A binder for this face of ThiS, a small bacterial sulfur carrier protein, has a mixed chemical problem to solve. Greasy side chains on short strands and loops lie among acidic and basic ones, next to a glycine-rich tail. Covering the greasy parts frees them from water, but burying a charge without a partner is costly.

Target sequence: MKLTINGEAREVDKVNTVGELLPALGLDARQVVVELNQAVIKRNDVDQTPIHENDCLEILRFVGGG

Starting antibody Fv: VH: QVQLQESGPGLVKPSETLSLTCTVSGGSISGGLYQWGWIRQPPGKGLEWIGSIFFDETTSYNPSLKSRVTISVDTSKNQFSLKMNSMTAADTAVYYCARMELTRSGSRPNILETPIDYWGQGTLVTVSS VL: QSALTQPPSVSGAPGQRVAISCTGSSANIGAGNDVHWYQQLPRTAPKLLIYGNSKRPSGVPDRFSGSQSGTSASLVITGLQPEDEADYFCQSYDDILDASVFGTGTKVTVL

Predicted starting complex, target first:
């Protein structure tokens, strides 16, 4: 599926939710802030938040979180 | 315009617990990409970061203080708070509550920096027997 | 021992240029963590002056500028005015201390 992640076009294996996408990118939901199509996704909502073809995500980490 | 106001006792006895509240007006604690935090300044001295909380209740604490500090949020009252146990004379300071705006680092664009864009007016806490 | 060191004081006449250094290490500024600057007028809370090394918030005059190179940062005030007399603090994140840290502070005196 095709997504825009942090302003760059990416092709990833098909996933259904934000909660599935993050591990596929090697990321931990507890360490990032996710915006899906300009809406902030709460950590408790990631497993219930659907992802569709051509969605836009900003996936960001706090300074020091790494 | 967002405003922050500290409230709580100005005098605390040694070994007791400090409890401060910050009331946020002109904006919502849960409404954006902000952290909310506490900074202190001993009289005539520099600034020390105590800790911060995100609206999902994720906390970050200065490791030098972490064992005795708790920061919490009450979104229904639009307030956040500081609890600091085992106070000593060395903890005498002006305590500021603060909002940190999440901004992207220019050099590491996937990193959120947390500059402090609003400060409360500060409240002096004296630890004295 | 402070993670970010600043000169204790600098001074200048009205209209002059002053520069304030913020000296860090590979654990903070040298790790690529941004530098933010705060102005603290006497008996007041600090106010954000510069963030992200060089960006000015709305309402901050362009005579204030910031820069970063290597493990250090600098705040420059041109056209120094009497109301610039204040304490100035830098801030960055320190990856070894796992904490946000502030510089030791610099008092600017306008002669």
């Amino acid at each position: 599926m095709k997504l825009t992640i942090n302003g760059e076009a990416r092709e990833v294996d098909k996933v259904n939710t934000v909660g599935e996408l993050l591990p596929a990118l090697g990321l931990d939901a507890r360490q990032v802030v996710v915006e899906l199509n300009q809406a902030v996704i709460k950590r408790n909502d990631v497993d219930q938040t659907p992802i569709h073809e051509n969605d836009c995500l900003e996936i960001l980490r706090f300074v020091g979180g790494g | 315009q967002v405003q922050l106001q500290e409230s709580g006792p100005g005098l605390v006895k040694p070994s007791e617990t400090l409890s401060l509240t910050c009331t946020v007006s002109g904006g919502s604690i849960s409404g954006g990409l902000y952290q909310w935090g506490w900074i202190r300044q001993p009289p005539g001295k520099g600034l020390e970061w105590i800790g911060s909380i995100f609206f999902d209740e994720t906390t970050s604490y200065n490791p030098s203080l972490k064992s005795r500090v708790t920061i919490s949020v009450d979104t229904s009252k639009n307030q956040f708070s500081l609890k600091m146990n085992s106070m000593t004379a060395a903890d005498t300071a002006v305590y500021y509550c603060a909002r940190m705006e999440l901004t992207r680092s220019g050099s590491r664009p996937n990193i959120l920096e947390t500059p402090i864009d609003y400060w409360g007016q500060g409240t002096l806490v004296t630890v004295s027997s | 021992q402070s993670a970010l060191t600043q000169p204790p004081s600098v001074s200048g006449a009205p209209g002059q240029r002053v520069a304030i250094s913020c000296t860090g290490s590979s654990a903070n500024i040298g790790a690529g963590n941004d530098v933010h600057w705060y102005q603290q007028l006497p008996r007041t809370a600090p106010k954000l002056l510069i963030y992200g090394n060089s960006k000015r918030p709305s309402g901050v005059p362009d005579r204030f500028s910031g820069s970063q190179s290597g493990t250090s940062a600098s705040l420059v005030i041109t056209g120094l005015q009497p109301e610039d007399e204040a304490d100035y603090f830098c801030q960055s994140y320190d990856d070894i201390l796992d904490a946000s840290v502030f510089g030791t502070g610099t008092k600017v005196t306008v002669l």

Residues are numbered sequentially along each chain, not by an antibody scheme. Every structure and every effect on binding here is computed by a predictive model, not measured.

At the start, heavy-chain CDR-H3 lies along target Leu60 to Val63, CDR-H2 reaches target Val33 and Arg43, and the light chain meets the tail. Each design is made from, and compared with, the best so far, called the baseline.

## Phenylalanine and proline in CDR-H3

What happens with heavy-chain I111F and L112P together? Predicted binding is weaker, and the baseline stays. Position 111 trades target Val63 for Arg61. Pro112 still touches target Leu60 but loses leucine's backbone hydrogen bonds to Arg61 and Val63. Proline has no amide hydrogen to donate, which may explain the result, though the phenylalanine could share the blame.

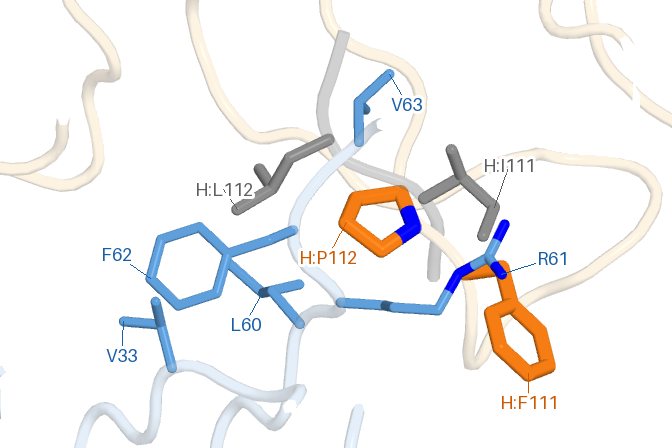
Heavy-chain L112P and I111F near target Val33 and Leu60 to Val63, with old side chains gray, new ones orange and target residues blue. The close-ups each come from a single predicted structure, whose polar contacts are dashed; the text counts only contacts that most of the models share.

## Valine at 111

Does heavy-chain I111V alone make a difference? Predicted affinity is about the same, so the replacement is not kept. Valine rests on target Val63 as isoleucine does, while a shift in pose brings heavy-chain Phe54 and Asp56 against target Arg43. Isoleucine's extra carbon seems to add little.

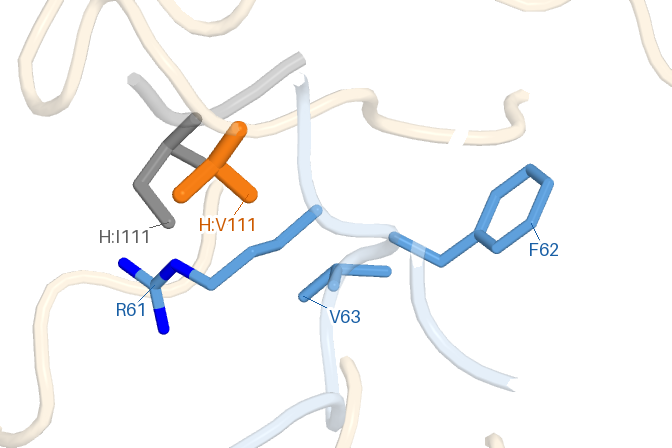
Heavy-chain I111V beside target Arg61, Phe62 and Val63.

## Tyrosines for charges

How do heavy-chain D56Y and R104Y fare with light-chain N33I? The design is predicted to bind far more weakly and is dropped. In the baseline, Asp56 forms a salt bridge with target Arg43, Arg104 forms one with Glu58, and Asn33 touches Val63. Neutral tyrosines cannot supply those charge pairs, but the model finds no reliable pose, and the cause cannot be pinned on one replacement.

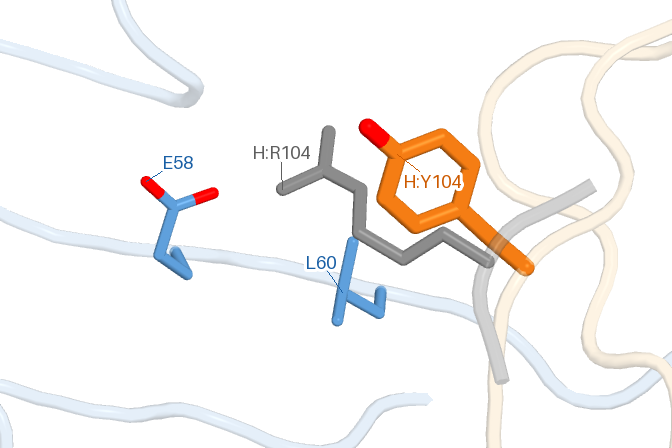
Heavy-chain R104Y near target Glu58 and Leu60, with the variant laid onto the earlier pose.

## Positions 102 and 109

What follows from heavy-chain L102T and P109L? Predicted affinity falls sharply, leaving the baseline in place. Leu102 had leaned on target Phe62, whereas Pro109 had no lasting contact. The new complex is too uncertain to read; either a smaller, more polar residue at 102 or the loss of proline's rigidity could unsettle the loop.

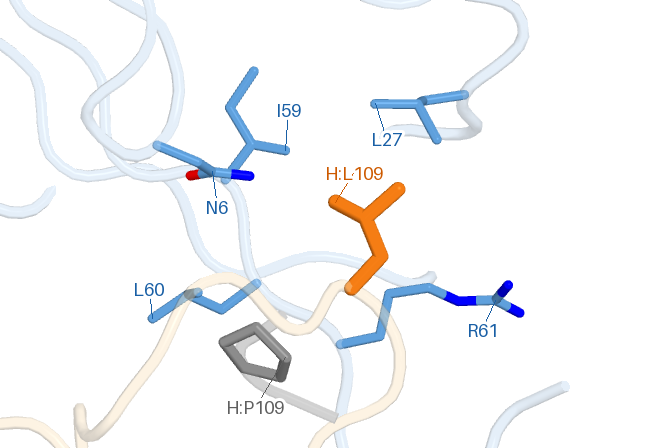
Heavy-chain P109L, laid onto the earlier pose, near target Asn6, Leu27 and Ile59 to Arg61.

## Changes across two loops

What do heavy-chain E57D, T58L and I111T do together? They are predicted to strengthen binding, and this design becomes the baseline. Position 58 gives up a hydrogen bond to target Arg43 and lies against Arg30 instead, plausibly because leucine suits the hydrocarbon stem of arginine. Thr111 keeps the contact with target Val63, and position 57 has no steady partner before or after.

The pose also shifts: heavy-chain Asp56 settles against target Arg43 and Asn110 against Asn6, while Gln35 leaves Phe62. The credit belongs to the combination.

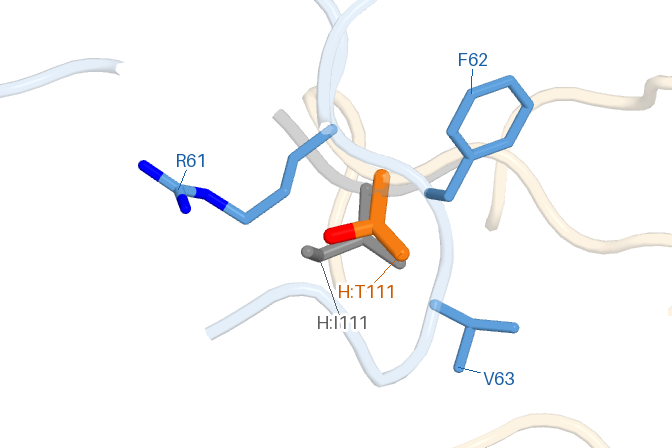
Heavy-chain I111T beside target Arg61, Phe62 and Val63.

## Exchanging aromatic rings

Where does heavy-chain F54L with light-chain N33L and Y93P lead? Predicted affinity falls, and the design is set aside. Phe54 spans target Val33, Arg43 and Phe62, but leucine reaches only Phe62. Heavy-chain Asp56 also loses its salt bridge to Arg43, which Asp57 takes over. Both light-chain positions keep their partners in the target's tail, so the lost ring at 54 is a reasonable but unproven suspect.

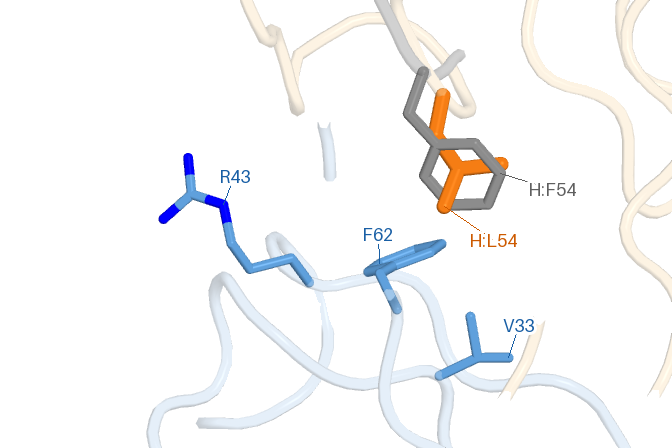
Heavy-chain F54L with target Val33, Arg43 and Phe62.

## Arginine at 112

What is the effect of heavy-chain L112R? It is predicted to diminish binding greatly and is not retained. Leu112 nestles among target Val33, Leu60 and Phe62 while its backbone hydrogen-bonds to Arg61 and Val63. Arginine only grazes Arg61, and as the pose shifts, heavy-chain Arg104 switches from target Glu58 to Glu35. A charged group is probably too costly to bury in this greasy hollow.

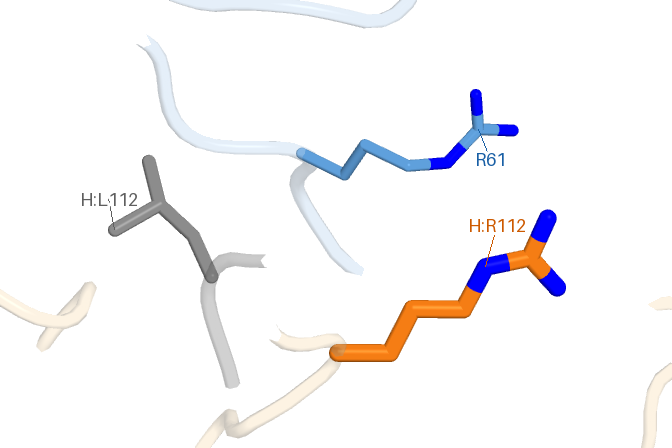
Heavy-chain L112R near target Arg61, with the old binder laid onto the new pose.

## A methyl group in CDR-L3

Does light-chain S100T matter? Predicted binding is essentially unchanged, and the baseline stands. Neither serine nor threonine holds a steady contact with the target, so the extra methyl has no evident job. Heavy-chain Phe54 slips off target Val33 without apparent cost.

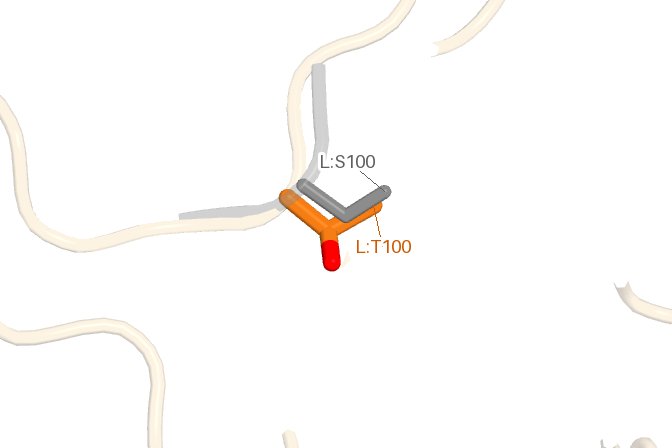
Light-chain S100T, with no target residue close enough to draw.

## Isoleucine at 111

What if heavy-chain T111I restores the starting residue? Predicted binding is much weaker, so threonine stays. Thr111 touches target Val63, whereas isoleucine meets Leu27 and Arg61 in a different pose. Since the starting design accommodates isoleucine on Val63, the preference seems to depend on the altered CDR-H2. That would make threonine an important part of the earlier combination, without showing that it helps alone.

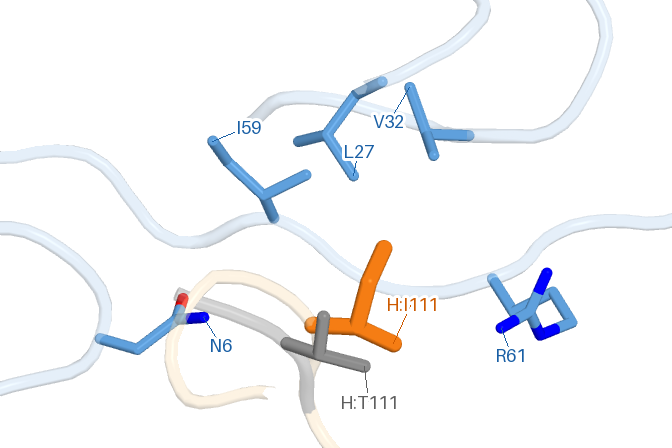
Heavy-chain T111I near target Asn6, Leu27, Val32, Ile59 and Arg61, with the old binder laid onto the new pose.

## Alanine at 56, phenylalanine at 112

How does pairing heavy-chain D56A with L112F turn out? Predicted affinity drops steeply, and neither is kept. Asp56 had held target Arg43 through a salt bridge and a hydrogen bond to its backbone, and an alanine side chain can make neither. Phenylalanine may also be too bulky for the space Leu112 fills. With no trustworthy pose, both explanations remain open.

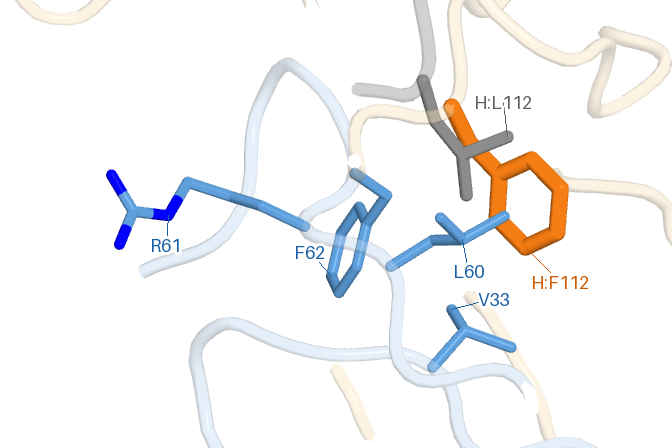
Heavy-chain L112F with target Val33, Leu60, Arg61 and Phe62.

## Proline at 104, tyrosine at 33

What comes of heavy-chain R104P with light-chain N33Y? Predicted affinity holds roughly level, and the baseline is unchanged. Proline gives up arginine's salt bridge to target Glu58 and its contact with Leu60, while Tyr33 touches Val63 as asparagine did. Heavy-chain Leu102 and Thr111 lose contacts too. The salt bridge therefore looks dispensable, unless the tyrosine makes up for it.

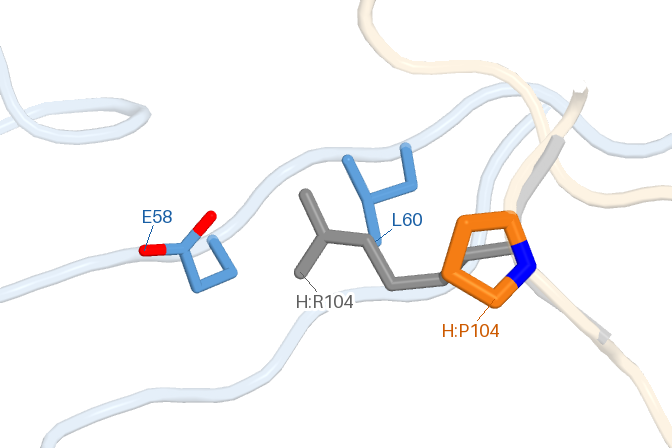
Heavy-chain R104P near target Glu58 and Leu60.

## Alanine at 106

What does heavy-chain G106A bring? The design is predicted to bind more tightly and becomes the baseline. Neither residue has a steady target contact. Elsewhere, heavy-chain Asp56 gains target Lys42, while heavy-chain Leu102 leaves Phe62, and heavy-chain Thr111 and light-chain Asn33 loosen from Val63. These contacts do not explain the gain; alanine may restrict the loop to more useful shapes than glycine does.

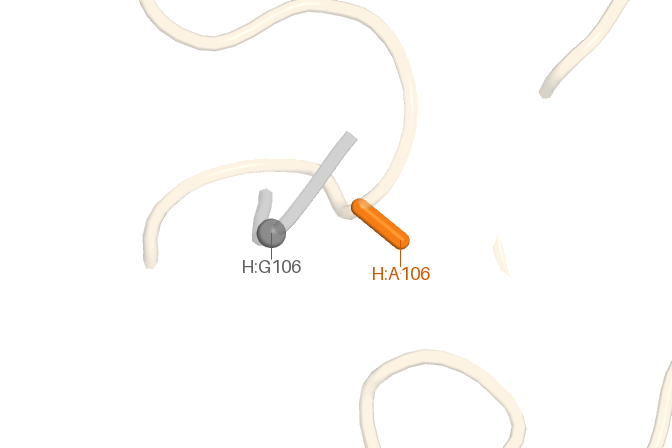
Heavy-chain G106A, with no target residue near enough to show.

## Arginine at 111

How does heavy-chain T111R compare? It is predicted to weaken binding, so it is discarded. Threonine only brushes target Arg61 and Val63, whereas arginine presses against Arg61, and heavy-chain Asp56 loses target Lys42. Placing two positive charges together may cost more than the closer contact returns.

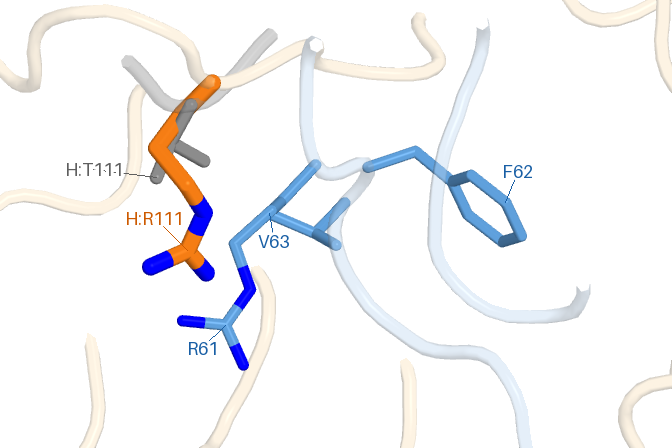
Heavy-chain T111R beside target Arg61, Phe62 and Val63.

## Valine at 112

What about heavy-chain L112V? Predicted affinity falls, and leucine remains. Valine preserves the backbone hydrogen bonds and the contacts with target Leu60 and Phe62, but no longer reaches Val33, which heavy-chain Phe54 also leaves. Although heavy-chain Leu102 and Thr111 regain contacts, the shorter side chain probably underfills the hollow.

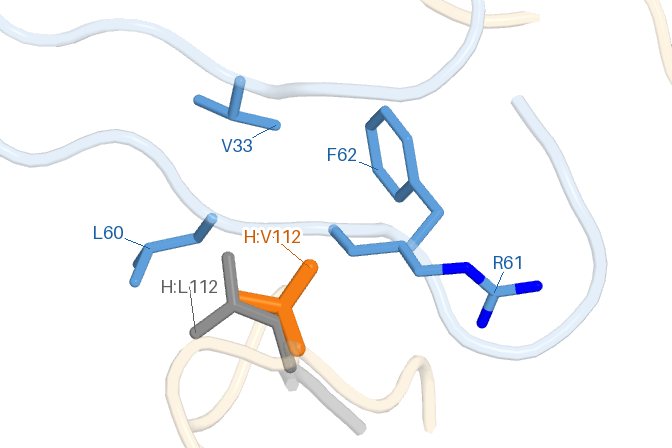
Heavy-chain L112V with target Val33, Leu60, Arg61 and Phe62.

## Glycine at 110

What changes with heavy-chain N110G? The design is predicted to bind much more weakly and is not carried forward. Glycine keeps the backbone hydrogen bond to target Arg61 but loses asparagine's contacts with Asn6 and Leu60. Backbone pairing alone appears insufficient, and glycine's flexibility may add to the penalty.

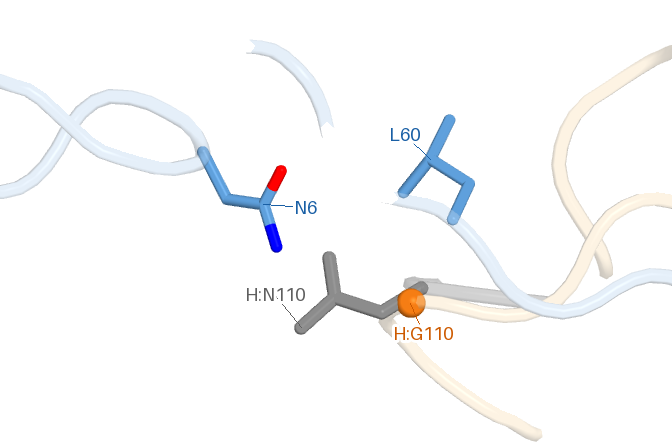
Heavy-chain N110G near target Asn6 and Leu60.

## Tryptophan, arginine and methionine

How do heavy-chain R104W, T111R and L112M behave together? Predicted binding is far weaker, and the baseline holds. The replacements remove the charge facing target Glu58, put a positive charge near Arg61, and swap the leucine on Val33, Leu60 and Phe62 for a more flexible chain. No dependable pose emerges. T111R is unfavorable alone, but the other replacements' shares are unknown.

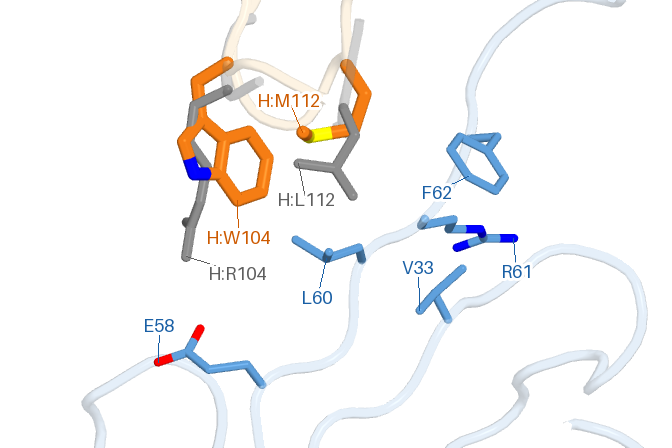
Heavy-chain L112M and R104W with target Val33, Glu58 and Leu60 to Phe62.

## Leucine at 108

Does heavy-chain R108L shift the balance? Predicted binding is weaker, so arginine is retained. It only skims target Val63, and leucine makes no steady contact. So small a change explains little, though an exposed position may suit a charged side chain better than a greasy one.

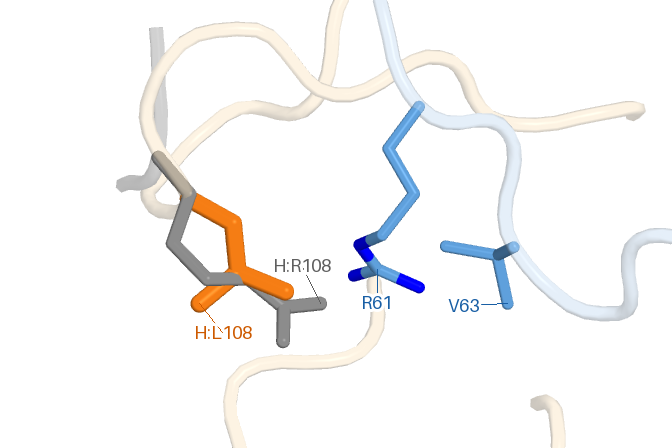
Heavy-chain R108L near target Arg61 and Val63.

## Proline at 114, serine at 96

What results from heavy-chain T114P with light-chain I96S? The pair is predicted to boost binding, and both are kept. Proline grazes target Val63 just as threonine does, and light-chain position 96 has no stable contact either way. The contacts offer no explanation. Proline might stiffen CDR-H3, or serine might sit more comfortably in water, but neither is tested alone.

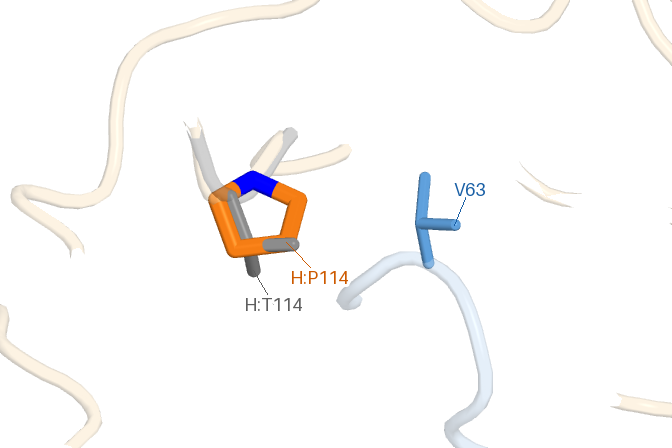
Heavy-chain T114P beside target Val63.

## What this target wants

The best design carries heavy-chain E57D, T58L, G106A, I111T and T114P, plus light-chain I96S. It is predicted to bind far more tightly than the start, with a confidently modelled interface.

Final sequence: VH: QVQLQESGPGLVKPSETLSLTCTVSGGSISGGLYQWGWIRQPPGKGLEWIGSIFFDDLTSYNPSLKSRVTISVDTSKNQFSLKMNSMTAADTAVYYCARMELTRSASRPNTLEPPIDYWGQGTLVTVSS VL: QSALTQPPSVSGAPGQRVAISCTGSSANIGAGNDVHWYQQLPRTAPKLLIYGNSKRPSGVPDRFSGSQSGTSASLVITGLQPEDEADYFCQSYDDSLDASVFGTGTKVTVL

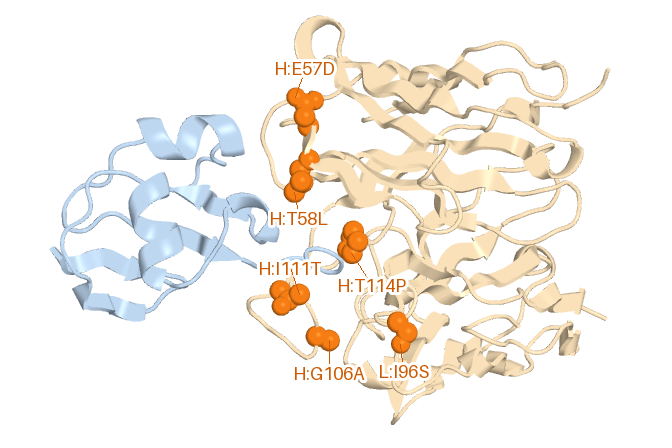
The final complex, with the target pale blue, the binder pale orange and side chains that differ from the start as orange spheres.

The predictions favor a CDR-H3 that pairs its backbone with target Arg61 and Val63 while its side chains cover the neighboring surface. Heavy-chain 112 is best as leucine, which reaches target Val33, Leu60 and Phe62; valine and arginine both do worse alone. Heavy-chain 110 benefits from asparagine against target Asn6 and Leu60. Position 111 prefers small, neutral threonine in this setting, and it ends up against target Phe62.

In CDR-H2, the favored arrangement has aromatic Phe54 on target Val33 and Phe62, acidic Asp56 at Arg43, and hydrophobic Leu58 along Arg30, Arg43 and Phe62, although none is tested alone. Heavy-chain Leu33 and Phe55 cover target Val40, and light-chain Tyr93 meets Val63 and Gly64. The salt bridge from heavy-chain Arg104 to target Glu58 seems more negotiable.

The predictions argue against burying charge at heavy-chain 112, disrupting its backbone hydrogen bonds, enlarging 111, stripping the side chain from 110 or putting leucine at 108. They also reward some changes with little direct contact, such as alanine at 106, possibly through their effect on loop shape.